# Design review: a minibinder against a Helicobacter DUF493 protein

The target is a DUF493 domain-containing protein from Helicobacter. Its site spans a strand surface, a neighboring helix and several loops, including a long N-terminal segment.

Target sequence: MHNDYPHTQLEINIKPQIDYPCTWGYRIIGFKKERILEAIESVFGGKAEISPTEHVSSHHKYVAINCSVQVQNDEERLQYFNGLVEQDGILMVL

Starting binder, 94 residues: MSEKDFLYKYFVKRDEGFSKKGMAFLLLNEAEYQGMSLEEFLKKIAEKGYVRIGDYIFGRVENNKAYPLESKEEKEEVIKVLKRLVDEVLKELQ

Computed backbone of the complex, before any changes:
């Protein structure tokens, strides 16, 4: 015999636990590949692994490049994020 | 509803709020990455009622949790607003 629960909702935790140290990825969006690569070099100083595959928008003139780096804690992870967002020629960091 | 209220109601990022520009590039980039139009991608999201893309979650947000969109009317309205906001961002880049 089945018990009915008429208002069951699925929920998703928006802040899952991050176990440090870990490898953290960034997707960087801008108009020019060269500017994105310069930003990565400026923020990470050669520590980041840059994915060999970039994505060029077919319709909207942007490029997306993925990179990853080992991070030790929330502060370092956010420092890299904020550093990327502040670089010239960066539209968004995902 | 204002753009700010809409974005807070339906989008979350782990450590900061959303912007119209960020939401637009998140959706555009993911749609192209999956090989579909923005409209096709938004319909796919609406069928599921939520999606996680990296650090971002789309869904009805309450108290640091995301819930699937449930009503057909809400889904249709959210898709319409999202398309409009993305179009506005793209126009601003021209």
């Amino acid at each position: 015999m089945h018990n009915d629960y008429p208002h069951t909702q699925l929920e998703i935790n928006i802040k899952p636990q991050i176990d440090y140290p870990c490898t953290w990825g960034y997707r960087i969006i801008g108009f020019k590949k060269e500017r994105i690569l310069e930003a990565i070099e400026s923020v990470f100083g050669g520590k980041a692994e840059i994915s060999p595959t970039e994505h060029v928008s077919s319709h909207h003139k942007y490029v997306a490049i993925n990179c990853s780096v080992q991070v030790q804690n929330d502060e370092e992870r956010l420092q890299y994020f904020n550093g990327l967002v502040e670089q010239d020629g960066i539209l968004m960091v995902l | 509803m204002s753009e700010k209220d809409f974005l807070y109601k339906y989008f979350v990022k782990r450590d900061e709020g959303f912007s119209k520009k960020g939401m637009a590039f998140l959706l555009l980039n993911e749609a192209e990455y999956q090989g579909m139009s923005l409209e096709e991608f938004l319909k796919k999201i609406a069928e599921k009622g939520y999606v996680r893309i990296g650090d971002y979650i789309f869904g009805r947000v309450e108290n640091n949790k995301a819930y699937p969109l449930e009503s057909k009317e809400e889904k249709e309205e959210v898709i319409k607003v999202l398309k409009r906001l993305v179009d506005e961002v793209l126009k601003e880049l021209q």

At the outset, the binder's second helix lies across the target's strands, with binder F25 against target I29, Y62, L91 and M92. Binder A66 pairs its backbone with target I12, and binder D15 forms a salt bridge with target R77. All structures and binding changes here are computational predictions, not observations.

## 1. R14→E

Against the starting design, the R14→E candidate loses on predicted affinity. In its binder loop, R14 rests against target K15 and I18 and hydrogen-bonds to the backbone of P16, though it sits near the like charge of target R77. Glutamate would remove that repulsion, but the candidate cannot be placed reliably. Arginine's reach and hydrogen-bond donors may outweigh the cost of its charge.

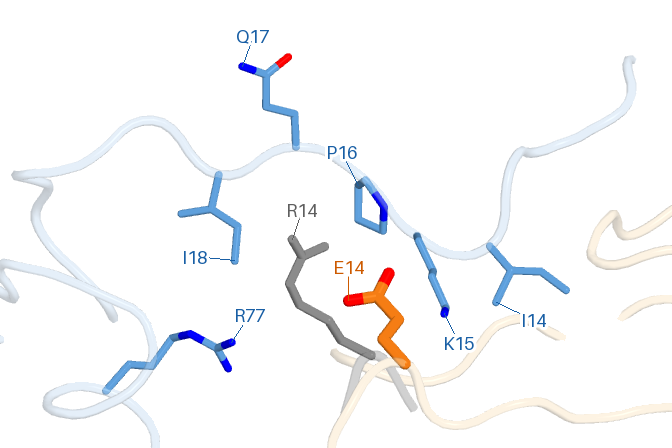
Binder R14→E, with the old side chain gray, the new one orange and target residues including K15, P16, I18 and R77 blue. In every panel, a dashed line is a polar contact in that particular model; the text goes by what most predictions agree on, which may be fewer bonds.

## 2. N29→F, E32→Q, N64→M

This candidate shows poorer predicted binding. On binder helix 2, N29 hydrogen-bonds to target R27 and Y62, and E32 to target S57 and the S58 backbone. Binder loop residue N64 touches target I14. No dependable pose emerges after the mutations, so lost polar contacts are only a possible cause.

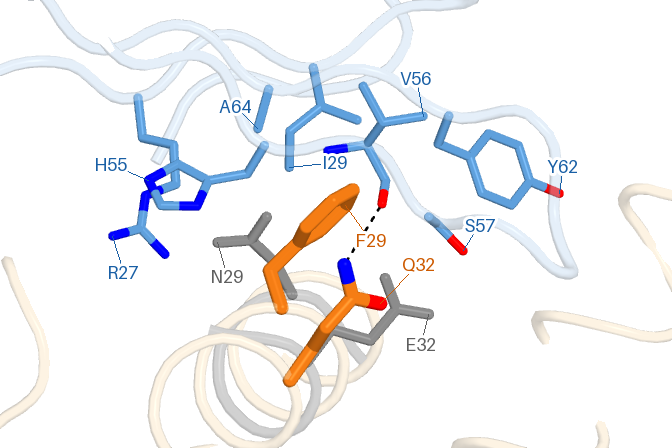
Binder N29→F and E32→Q near target R27, H55, S57 and Y62.

## 3. N29→S, N64→V, L90→F

Given these mutations, the candidate is expected to far surpass the starting design in binding, and it becomes the current lead. The small S29 keeps the hydrogen bond to target R27 and fits against Y62. Binder V64, a residue type suited to extended backbones, pairs its main chain with target I14. On binder helix 4, the F90 ring reaches target Y62 as well as H60.

Elsewhere, binder E30 and K48 engage target Y5, and binder E32 trades its bond to target S58 for one to Y62, while binder Y56 leaves target L94. The gain cannot be assigned to any single mutation.

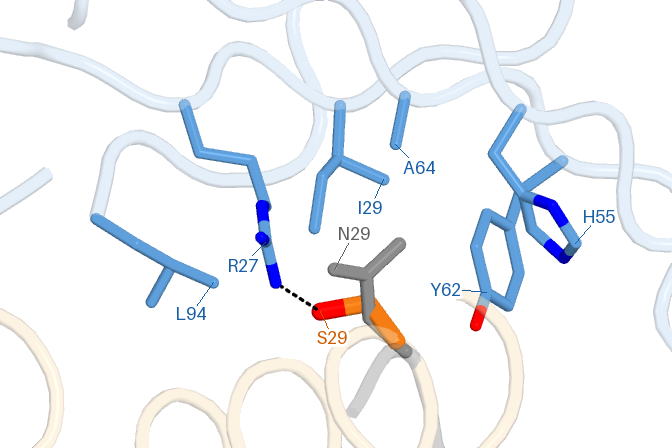
Binder N29→S among target R27, I29, Y62 and A64.

## 4. L26→E

Against the current lead, L26→E loses heavily on predicted affinity. From helix 2, the leucine contacts target M1 and L94. The candidate has no trustworthy pose, but a carboxylate would probably be costly to bury against these nonpolar side chains.

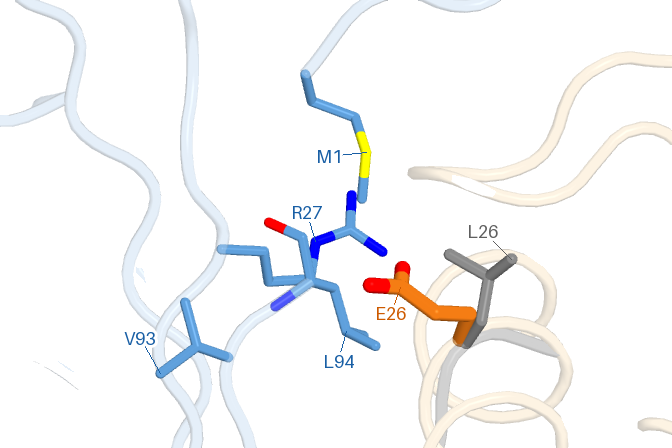
Binder L26→E, overlaid on the earlier pose, with target M1, R27, V93 and L94.

## 5. Y67→K

The Y67→K candidate shows weaker modelled binding. Y67, on binder strand 5, lies against target E11, whereas lysine finds no lasting partner despite its complementary charge. The binder shifts, losing contacts with target N3 and Y5. A nearby acid evidently does not guarantee a salt bridge.

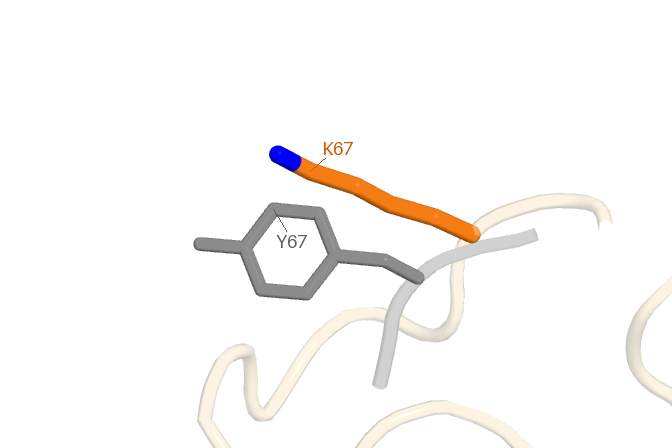
Binder Y67→K, with the old binder overlaid on the new pose.

## 6. E32→N

With E32→N, binding is expected to fall short of the current lead's. The glutamate hydrogen-bonds to target H55, S57 and Y62. Asparagine ends up in a different pose altogether, beside target W24, G25, R77, F81 and L94. The shorter, neutral side chain probably cannot maintain the network that positions helix 2.

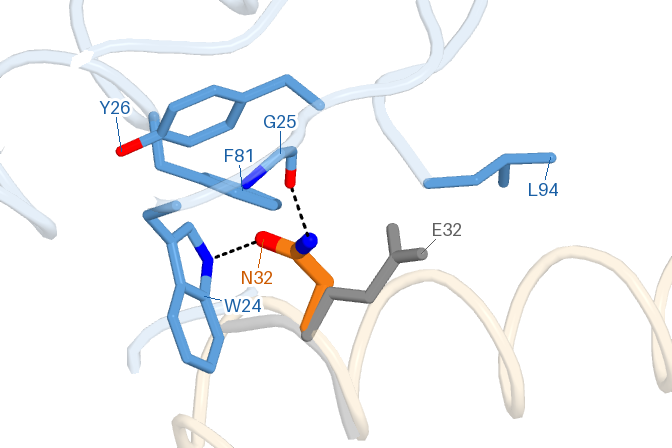
Binder E32→N near target W24, G25, F81 and L94, with the old binder overlaid on the new pose.

## 7. R52→Q

R52→Q roughly ties the current lead on computed affinity and is not kept. On binder strand 2, R52 shares a backbone hydrogen bond with target D4, while glutamine only grazes target I12 and P16. Contacts with target Y5 and P6 also disappear, suggesting that this end of the target contributes little.

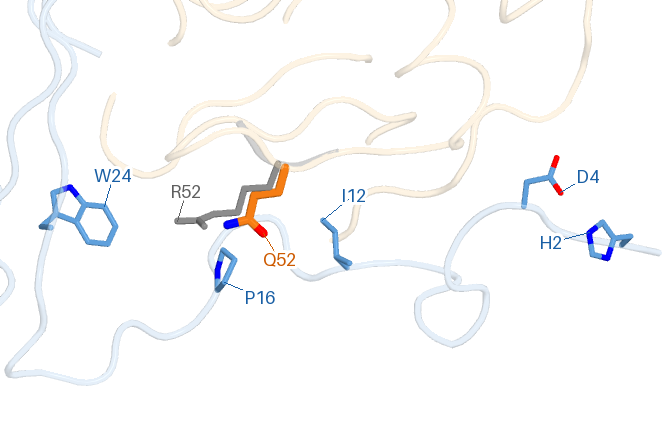
Binder R52→Q with target D4, I12, P16 and W24.

## 8. Y50→M, I79→R

This candidate shows better predicted binding, and both mutations carry forward. Binder loop residue Y50 touches target P6, Q9, E11 and I12 and hydrogen-bonds to the Q9 and L10 backbones. The flexible, nonpolar methionine keeps only target E11 and I12. Position 79, on binder helix 4, makes no persistent contact before or after.

Binder D55, Y56 and V64 gain packing against target W24, L94 and I14 respectively, while contacts with target Y5 and a hydrogen bond to H55 lapse. Better seating overall may explain the gain, though this candidate does not separate the mutations.

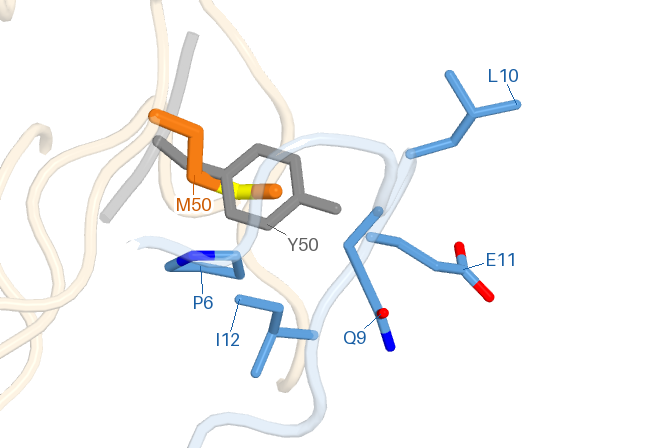
Binder Y50→M beside target P6, Q9, L10, E11 and I12.

## 9. V51→F, I53→V, Y56→L

Against the current lead, this candidate loses on modelled affinity. V51 and I53, on binder strand 2, only brush target Y5 and M1, while Y56 on strand 3 rests against target L94. None of the replacements holds a contact. The missing L94 packing could be responsible, as could disruption of the binder's own sheet.

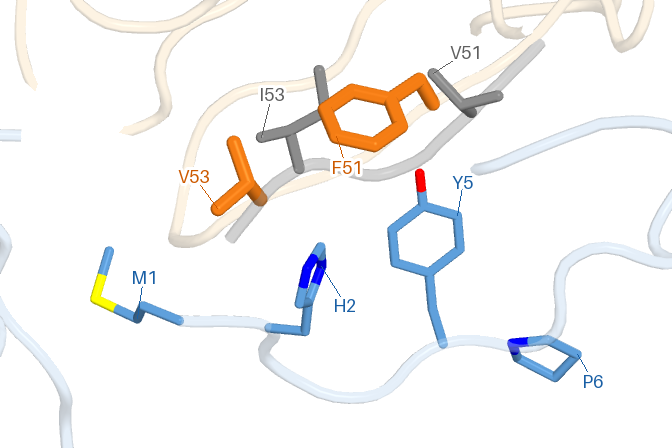
Binder V51→F and I53→V near target M1, H2, Y5 and P6.

## 10. Y67→V

Y67→V shows essentially unchanged predicted binding and is not adopted. In the current lead, the tyrosine both touches and hydrogen-bonds to target E11. Valine does neither, so these contacts appear dispensable, or valine's preference for strands may offset their loss.

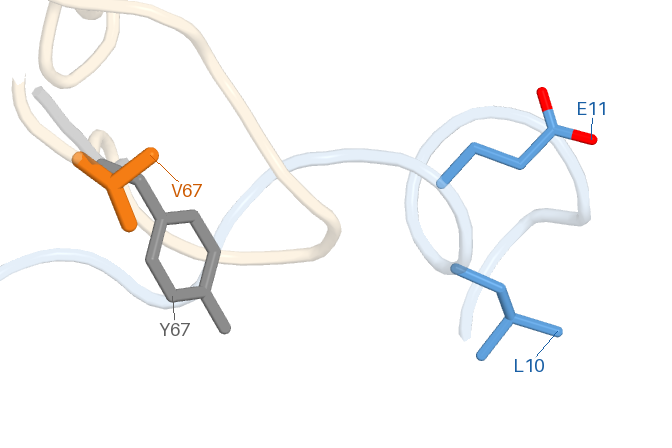
Binder Y67→V beside target L10 and E11.

## 11. E32→I, Y33→M

Given these helix 2 mutations, binding is expected to fall far short of the current lead's. Isoleucine touches target H55 and Y62 but cannot reproduce glutamate's hydrogen bonds to S57 and Y62. Methionine stays against target R27 but lacks tyrosine's bonds to the T53 and A64 backbones. The pose moves, and binder R14 loses its hold on target P16 and I18. Nonpolar packing seems a poor substitute at this polar patch.

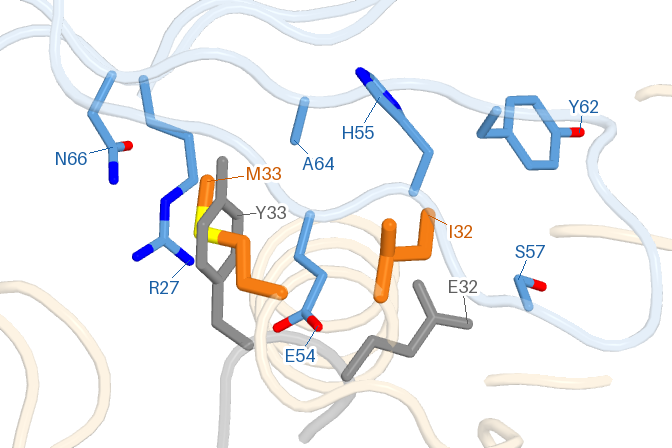
Binder E32→I and Y33→M with target R27, H55, S57, Y62 and A64.

## 12. Y67→H

Y67→H wins on predicted affinity and becomes the current lead. Histidine keeps a ring against target E11 without the hydrogen bond, and binder V64 loses its packing against target I14. The contacts do not explain the gain, although they agree with the valine result that the E11 hydrogen bond is optional.

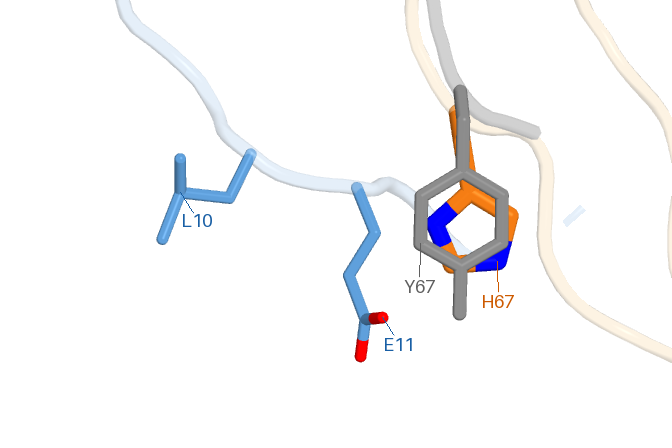
Binder Y67→H beside target L10 and E11.

## 13. E32→D, V64→N, A66→I

This candidate shows much poorer computed binding. The shorter D32 still bonds to target Y62 but no longer reaches H55 or S57. Binder positions 64 and 66, leading into and on strand 5, lose their backbone pairing with target I14 and I12, and binder M50 and I57 lose packing there. Both regions weaken together, so their shares of the loss are unknown.

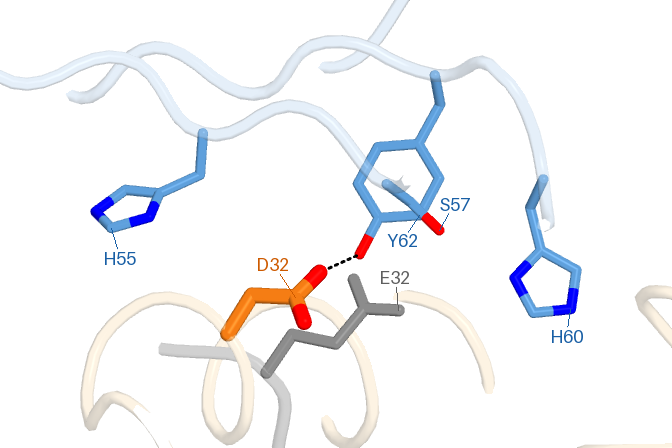
Binder E32→D with target H55, S57, H60 and Y62.

## 14. M50→G, D55→Y

With these loop mutations, the candidate is expected to bind far more weakly than the current lead. Glycine gives up methionine's contacts with target E11 and I12. Tyrosine spreads over target P16, I18 and W24, where aspartate only skimmed W24. The pose shifts, and binder R14 loses target P16 and I18, although binder D15 gains a salt bridge to target K15. Tyrosine may crowd out R14, and glycine may loosen its own loop.

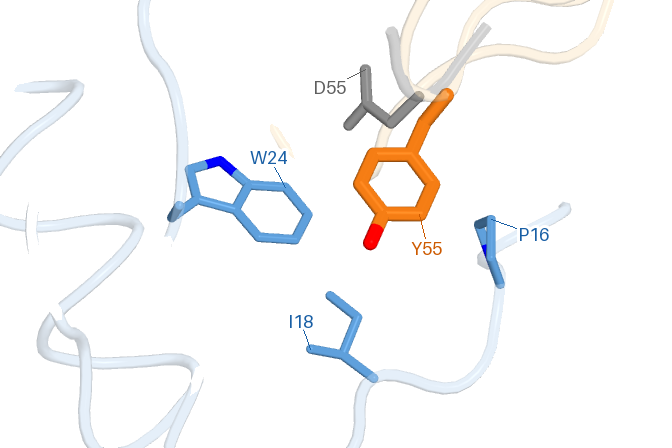
Binder D55→Y with target P16, I18 and W24, the old binder overlaid on the new pose.

## 15. E30→Y

Against the current lead, E30→Y loses by a wide margin on predicted affinity. This helix 2 glutamate forms a salt bridge with target R27, which a bulky, neutral tyrosine cannot replace. That is a plausible cause, but the candidate's placement is too uncertain to confirm it.

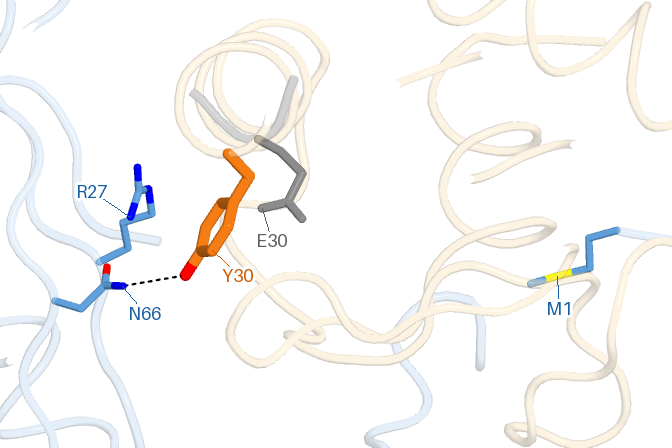
Binder E30→Y near target M1, R27 and N66.

## 16. E16→R, K21→I, R52→M

This candidate shows much weaker modelled binding. Binder loop residue 16 makes fuller contact with target F81, but I21 on helix 2 retains little of lysine's packing against target M92, and M52 loses arginine's contact with target Y5. The binder shifts, and its R14 loses target I18 and the hydrogen bond to P16. No one mutation can be singled out.

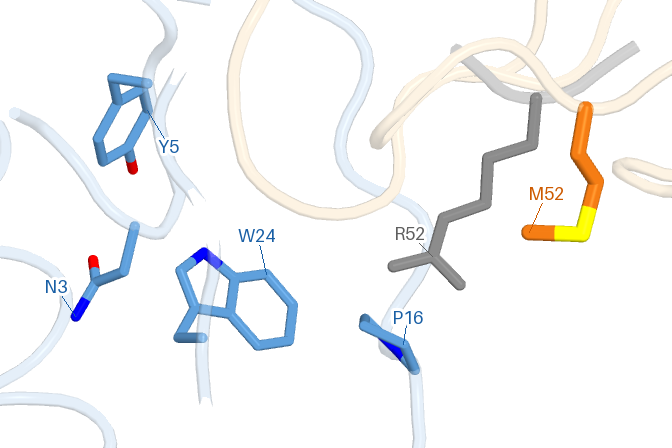
Binder R52→M with target N3, Y5, P16 and W24.

## 17. D55→V, Q94→M

Given these mutations, the candidate is expected to trail the current lead in binding. Both original residues have only marginal contacts. Valine now sits against target W24 and G25, and the C-terminal methionine against target H60. However, binder R14 moves from target P16 and I18 to W24, and binder D15 loses target L78. As with tyrosine, added packing at position 55 may come at the expense of the R14 loop.

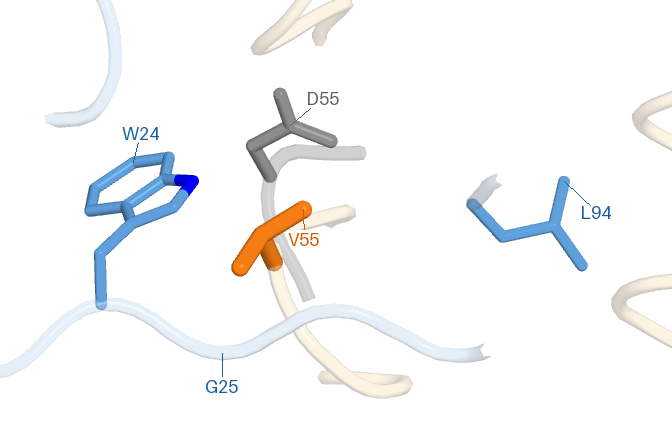
Binder D55→V with target W24, G25 and L94.

## 18. M50→Y

Against the current lead, M50→Y loses heavily on predicted affinity. The restored tyrosine recovers neither its earlier contacts nor methionine's hold on target E11 and I12. The pose shifts, and binder I57, V64 and K65 lose contacts with target I12, I14 and E11 respectively. This isolates a preference for methionine, at least with binder H67 and R79 present.

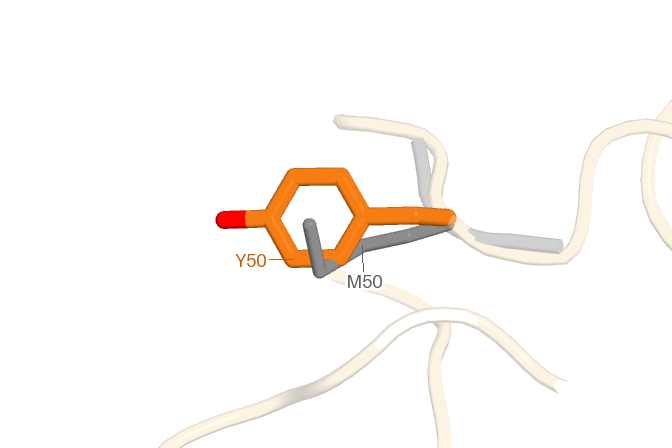
Binder M50→Y, with the old binder overlaid on the new pose.

## The final design

Candidate 12 is the best overall, carrying N29→S, Y50→M, N64→V, Y67→H, I79→R and L90→F. It is predicted to bind far better than the starting design, and its interface is modelled with confidence.

Final sequence: MSEKDFLYKYFVKRDEGFSKKGMAFLLLSEAEYQGMSLEEFLKKIAEKGMVRIGDYIFGRVENVKAHPLESKEEKEEVRKVLKRLVDEVFKELQ

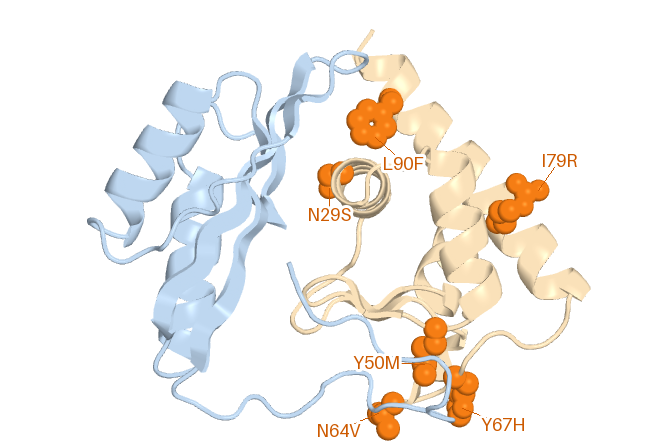
The final complex, with the target pale blue, the binder pale orange and side chains that differ from the start as orange spheres.

## What this target wants

The predictions favor a binder helix that combines nonpolar packing with specific polar contacts. Binder F25, never varied, covers target I29, Y62, L91 and M92, and binder L26 covers target L94. Beside them, the favored pattern is a small polar residue at 29 and glutamate at 30 for target R27, glutamate at 32 for target S57 and Y62, and tyrosine at 33 for the target backbone. An aromatic at binder 90 meets target H60 and Y62, though its benefit is not isolated.

Along target E11 to I18, the models favor backbone pairing through binder V64 and A66, methionine at 50, histidine at 67 and arginine at 14. They disfavor an acid at binder 14 or 26, tyrosine at 30, a shorter or neutral residue at 32, and lysine at 67. Hydrophobic residues at 55, tried only in combination, also warrant caution, because their added contacts accompany a displaced R14 and weaker predicted binding.